# Shaping a minibinder against a MazF-like toxin

The target is a PemK-like, MazF-like toxin from a type II toxin-antitoxin system of Bowdeniella. Its site combines helices and strands bearing nonpolar side chains with loops rich in lysine and arginine.

Target sequence: MSFLFDVVVDFVSDMFVSKPTQRERRMRKLTACAEPIPVSQLPALTYDDGSVGALQPGSIAWAKLPGIEPVLVLAHTAEDACVARLVEVATPGAVKLSHAARWELLKNRNAVDLNSLYTLPMSQLYSEGKRIRRSDFGRVVTALGQREDG

Starting binder: SEEDDEDVYIDYDKDDEEPTEEQEEKLLKQSIRIRLMMVLEDYFAKKGNLKEKVDKEDKEMLTKIINTLIAISKRNRAQAKDMLKKLQAQN

Predicted structure:
């Protein structure tokens, strides 16, 4: 690994994760492209929807909410996707994901926040390069269904 | 370094093991490229593709971001160089 990569990691960690300056915070606060939605507006949530690629249901991606936030892709509609924000495991009511790897830049966001559901254009989602297990997706779907009933 | 700009994809439904250290480094590089491009694209859009003036401190930070992308991303290098040219042409 090159010395340049180490310098880049330090710069990005300062900007996005550790104690960013006020200007860095402003610059990473992006124009929001996401619309919050209630559980009742979610389409059918199917892990195997026949699609392939980096933004299938169960994929982890980056989204403008309005900050840059990691999300779980739940479903596709036409040109949009439905997503749920990833949060820290300690977050009340969040569904913990199994076998999620820790990365410095994800801040141990290994749980799904069922209160942070959004729709946004597919063009504004950027794959993190990971897809969660079918069993974890199923647990999220079950938990979302229980909220609608309760 | 830059010549291996391929996306890394890990499907945990098909792979029970934790990512290797090599895979983690590639995913981190991928995550950096994504988030920096998100910042740049949004900033340029807000400024009408730089029709609006950019203050000195923002210009310095954007230059660092753009140079980082040029250094680490073969995929984004052409776009990043174009963005840098536009930024430098601004008075």
């Amino acid at each position: 690994m090159s010395f340049l990569f180490d310098v880049v990691v330090d710069f990005v960690s300062d900007m996005f994760v550790s104690k960013p300056t006020q200007r860095e915070r402003r610059m990473r606060k992006l124009t929001a492209c996401a619309e919050p939605i209630p559980v009742s507006q979610l389409p059918a949530l199917t892990y195997d929807d026949g699609s392939v690629g980096a933004l299938q249901p169960g994929s982890i991606a980056w989204a403008k909410l309005p900050g840059i936030e990691p999300v779980l892709v739940l479903a596709h509609t036409a040109e949009d996707a439905c997503v749920a924000r990833l949060v820290e495991v300690a977050t009340p009511g969040a569904v913990k994901l199994s076998h999620a790897a820790r990365w410095e830049l994800l801040k141990n966001r290994n749980a799904v926040d069922l209160n942070s559901l959004y729709t946004l254009p597919m063009s504004q989602l950027y794959s993190e390069g990971k897809r969660i297990r079918r069993s974890d997706f199923g647990r999220v779907v079950t938990a979302l269904g229980q909220r609608e009933d309760g | 370094s830059e010549e291996d700009d391929e996306d890394v994809y890990i499907d945990y439904d098909k792979d029970d093991e934790e990512p290797t250290e090599e895979q983690e480094e590639k995913l981190l590089k991928q995550s950096i490229r994504i988030r920096l491009m998100m910042v740049l694209e949004d900033y340029f859009a807000k400024k009408g593709n730089l029709k609006e003036k950019v203050d000195k401190e923002d210009k310095e930070m954007l230059t660092k971001i753009i140079n980082t992308l040029i250094a680490i991303s073969k995929r984004n290098r052409a776009q990043a160089k174009d963005m840098l040219k536009k930024l430098q042409a601004q008075n």

The 91-residue binder meets this site with an N-terminal loop and two helices. All structures and outcomes here are computed estimates, with nothing measured. Each variant swaps binder residues in the parent, the best design so far.

## I10Y + E24L + R35L

Loop residue Ile10 touches target Lys130, while in helix 1 Glu24 grazes Trp103 and Arg35 lies against Phe16, Trp62 and Ile68. How do these three hydrophobic replacements fare?

The variant comes out far behind in the prediction, with no reliable pose. Leucine may lack arginine's reach, though any of the swaps could be responsible.

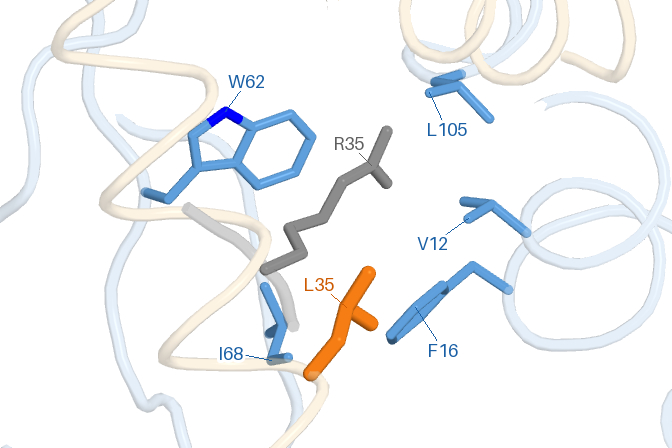
R35L on the parent's pose near target Phe16, Trp62 and Ile68, with the old side chain gray, the new orange and target residues blue. Each close-up shows one of several predicted models, with close polar atoms joined by dashes; the text counts only contacts that most of the models share.

## D13L + D16Q + D42T

Asp13 and Asp16 in the loop and Asp42 in helix 1 form salt bridges with target Arg134, Arg133 and Lys64, respectively. What happens when all three become neutral?

This is predicted to diminish binding greatly, leaving the placement uncertain. Losing three partners for the target's positive charges is a plausible cause.

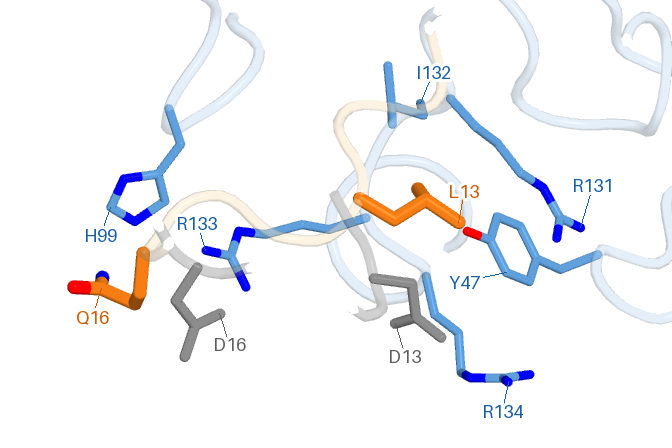
D13L and D16Q on the parent's pose near target Arg133 and Arg134.

## L27F + V39Y

In helix 1, Leu27 touches target Trp103 and Lys130, and Val39 touches Phe16 and Met27. What do aromatic rings do here?

The variant is predicted to bind more weakly. It has no dependable pose, so contacts cannot explain why.

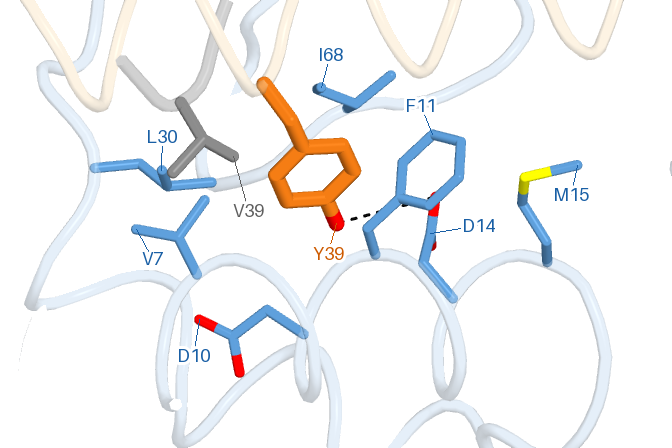
V39Y with target Phe11, Met15, Leu30 and Ile68.

## E24R + K29E + I72M

Glu24 skims target Arg102 and Lys130, Lys29 rests on Phe5, and Ile72 in helix 2 meets Val8. What follows from two charge reversals and a more flexible side chain?

Predicted binding falls sharply, and no clear pose emerges. Arg24 might repel its positive neighbors, but its effect is not isolated.

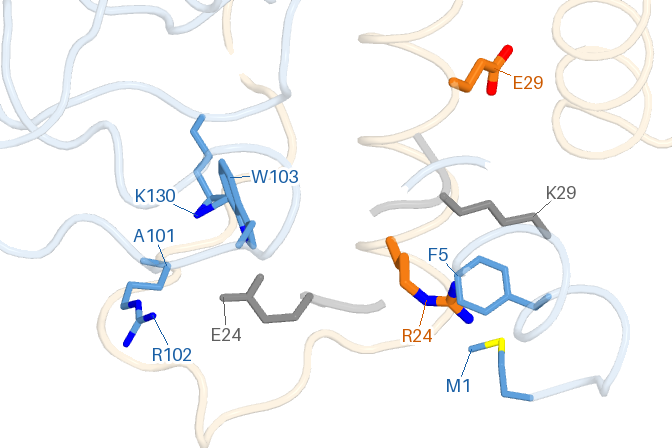
E24R and K29E on the parent's pose near target Phe5, Arg102 and Lys130.

## L28K + L36G + V39Y

Along helix 1, Leu28 contacts target Phe5 and Leu105, Leu36 contacts Val12 and Phe16, and Val39 contacts Phe16 and Met27. How does trading two leucines away while adding a tyrosine turn out?

It comes out far ahead in the prediction and becomes the parent. Lys28 touches target Val9 and Trp103, Gly36 has no lasting contact, and Tyr39 spans Met27 and Leu30. Since Tyr39 also appeared in a losing variant, context seems to matter: perhaps removing bulk at 36, one turn away, makes room for the ring.

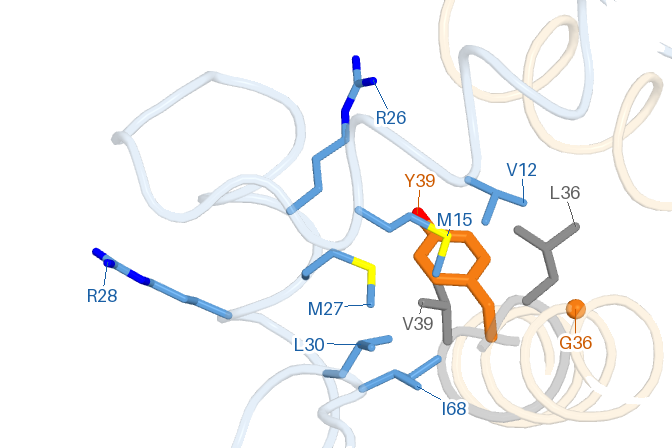
V39Y and L36G with target Val12, Met27 and Leu30.

## D16Y + E18R + M61A

Loop residue Asp16 pairs with target Arg133, Glu18 brushes Arg102, and Met61 in helix 2 leans on Arg26. What comes of replacing both acids and trimming the methionine?

Binding is predicted to weaken, and the pose moves. Tyr16 only grazes target Arg133, Arg18 has no stable contact, and Ala61 meets Met15. The loop probably matches the basic surface less well.

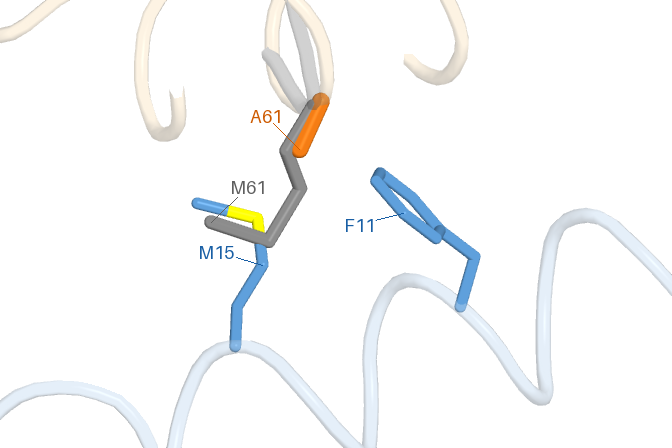
M61A near target Phe11 and Met15, with the old binder laid onto the new pose.

## Q30N + D42N + E57R

Gln30 in helix 1 hydrogen-bonds to the target's Glu128 backbone, Asp42 engages Thr31 and Lys64, and Glu57 in helix 2 pairs with Arg26. How does the binder respond to a shorter amide, a neutralized acid and a reversed charge?

The prediction puts it far behind, without a settled pose. Neither salt bridge can survive these swaps, which may explain the drop.

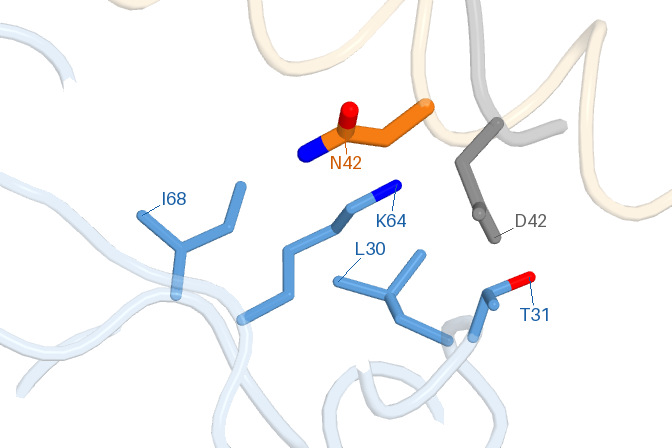
D42N on the parent's pose near target Thr31 and Lys64.

## D42K + E57D

Asp42 and Glu57 pair with target Lys64 and Arg26. What if the first turns positive and the second gets shorter?

Much weaker binding is predicted, with no trustworthy placement. Lys42 would face another lysine, making repulsion a likely contributor.

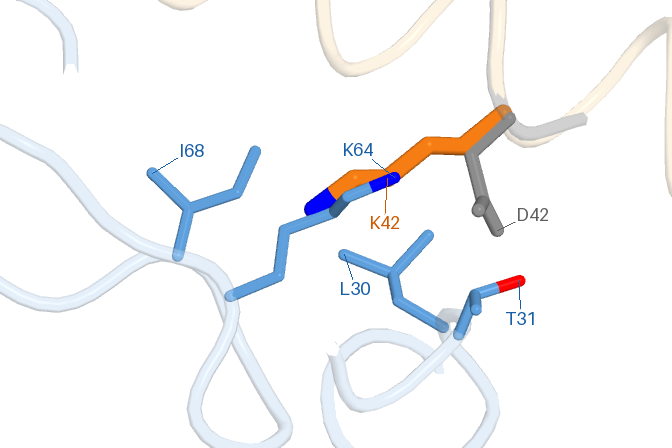
D42K on the parent's pose near target Thr31 and Lys64.

## M38L + K46N

In helix 1, Met38 nestles among target Trp62, Ala63, Ile68 and Tyr126, while Lys46 hydrogen-bonds to the Lys29 backbone. How do shorter side chains compare?

They are predicted to diminish binding substantially, and the binder shifts. Leu38 keeps only target Ile68 and Tyr126, and Asn46 makes no steady contact. Reach appears to matter at one or both positions.

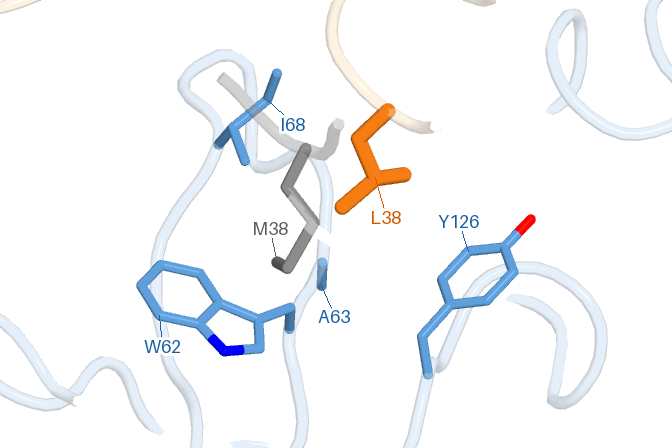
M38L near target Trp62, Ala63, Ile68 and Tyr126, with the old binder laid onto the new pose.

## S31G + I34A

Ser31 in helix 1 touches target Trp103, and Ile34 sits against Trp62 and Tyr126. What does shrinking both do?

The variant falls far behind in the prediction and cannot be placed reliably. Alanine probably covers the aromatic rings poorly, and glycine may loosen the helix.

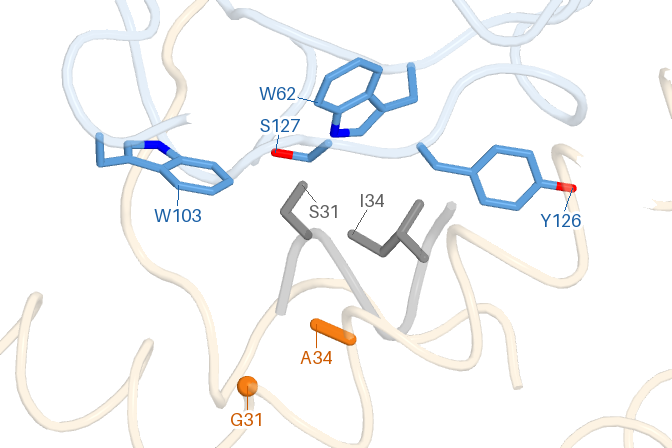
I34A and S31G on the parent's pose near target Trp62, Trp103 and Tyr126.

## Y12L + L27F

Loop residue Tyr12 contacts target His99, Lys130, Arg131 and Arg133, while Leu27 in helix 1 meets Gly129 and Lys130. What happens when the ring and the leucine trade places?

The pair is predicted to boost binding and is carried forward. Leu12 keeps the backbone hydrogen bond to target Arg131, and both Leu12 and Phe27 now reach Trp103. Shared coverage of that tryptophan may be the benefit. Phe27 lost in an earlier combination, so its value seems to depend on its surroundings.

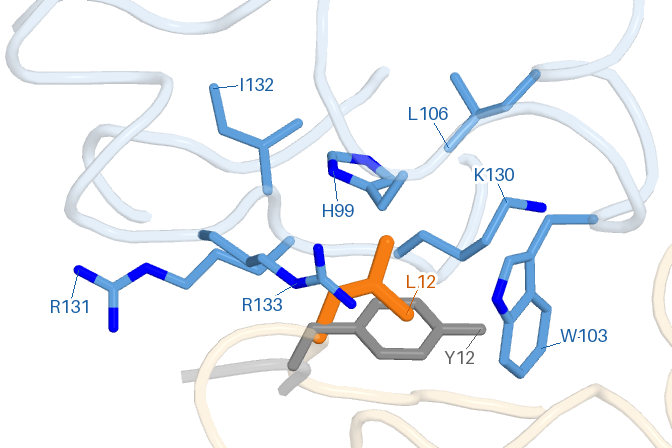
Y12L with target His99, Trp103 and Arg131.

## Q23E + D42E

In helix 1, Gln23 just reaches target Trp103, and Asp42 hydrogen-bonds to Thr31 while pairing with Lys64. How does glutamate serve at both positions?

This variant is predicted to bind far more weakly. Glu23 rests on target Trp103, and Glu42 keeps the salt bridge but loses both hydrogen bonds to Thr31. Charge alone is probably insufficient at 42.

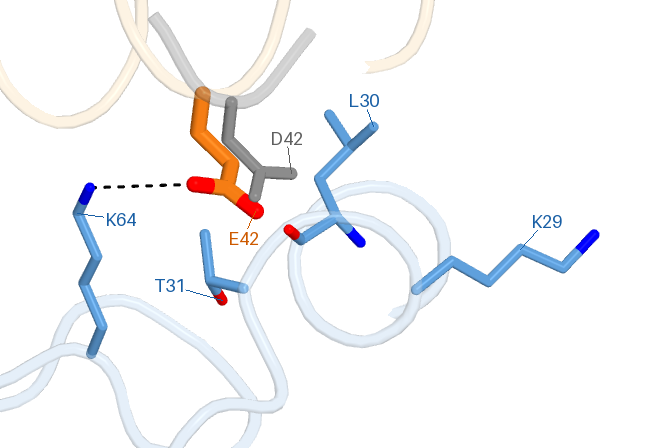
D42E with target Leu30, Thr31 and Lys64.

## L12V + I34M

Leu12 touches target His99, Trp103 and Arg131, and Ile34 touches Trp62 and Tyr126. What is the effect of changing shape while staying hydrophobic?

Predicted binding drops steeply, with no convincing pose. Valine may fall short of the tryptophan, or methionine may fit less snugly than isoleucine.

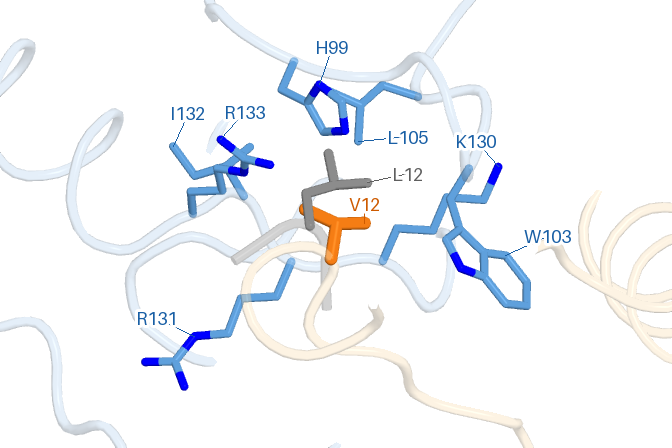
L12V with target His99, Trp103 and Arg131.

## I10Y + L12F + Y39V

Ile10 and Leu12 both contact target Trp103, while Tyr39 covers Met27 and Leu30. How do two loop aromatics fare alongside a return to valine?

They come out behind in the prediction. The loop keeps its backbone hydrogen bonds, but neither ring contacts target Trp103, and Val39 misses Leu30. Either loss could account for the result.

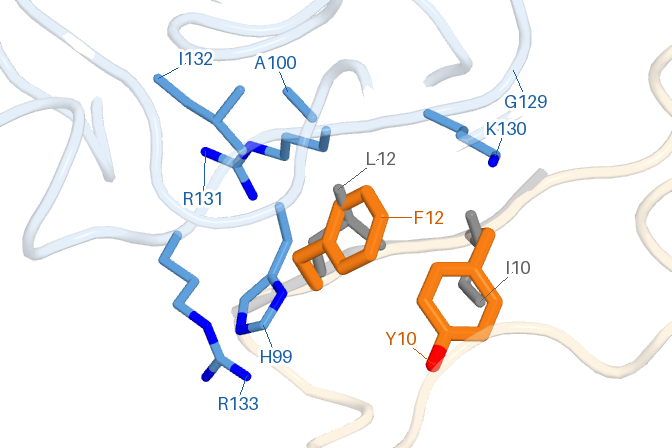
L12F and I10Y with target His99, Lys130 and Arg131.

## R35Q + D42N

Arg35 lies along target Phe16, Trp62 and Ile68, and Asp42 engages Thr31 and Lys64. What do neutral amides do in their place?

Binding is predicted to be much weaker, and the pose is unresolved. Glutamine offers the aromatic rings less length and no positive charge, while asparagine cannot form the salt bridge.

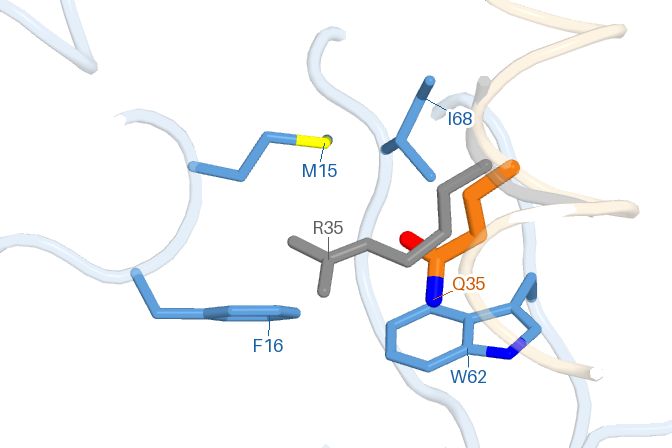
R35Q on the parent's pose near target Phe16, Trp62 and Ile68.

## What this target wants

The best design carries Y12L + L27F + L28K + L36G + V39Y and comes out far ahead of the start in the prediction, with a confidently modelled interface.

Final binder: SEEDDEDVYIDLDKDDEEPTEEQEEKFKKQSIRIRGMMYLEDYFAKKGNLKEKVDKEDKEMLTKIINTLIAISKRNRAQAKDMLKKLQAQN

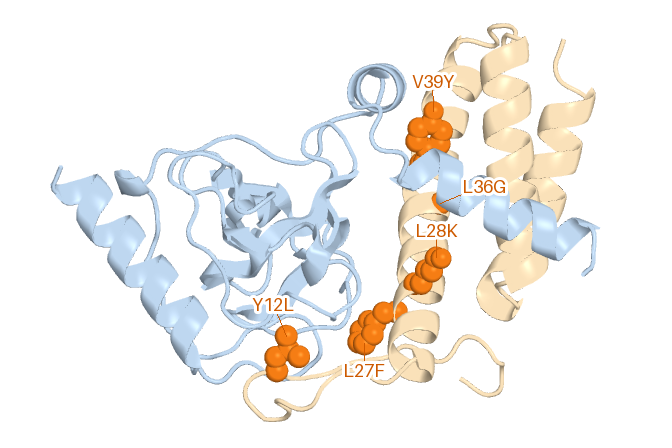
The final complex, with the target pale blue, the binder pale orange and changed side chains as orange spheres.

Because swaps always came in groups, individual preferences remain inferences. The predictions favor a binder loop that pairs its backbone with target Gly129 and Arg131 and offers acids, including Asp11 and Glu18, to nearby arginines. Around target Trp103, they favor aliphatic Ile10 and Leu12 together with aromatic Phe27.

Further along helix 1, they favor branched Ile34 and long Arg35 and Met38 around target Trp62, with Tyr39 over Met27 and Leu30, accompanied by Gly36 and Lys28. Asp42 has the right charge and length to engage both target Lys64 and Thr31, and every variant replacing it falls far behind in the prediction.

The changes to avoid, by these predictions, are removing acids that face basic residues, shortening the side chains at 34, 35, 38 or 46, and adding rings without regard to their neighbors.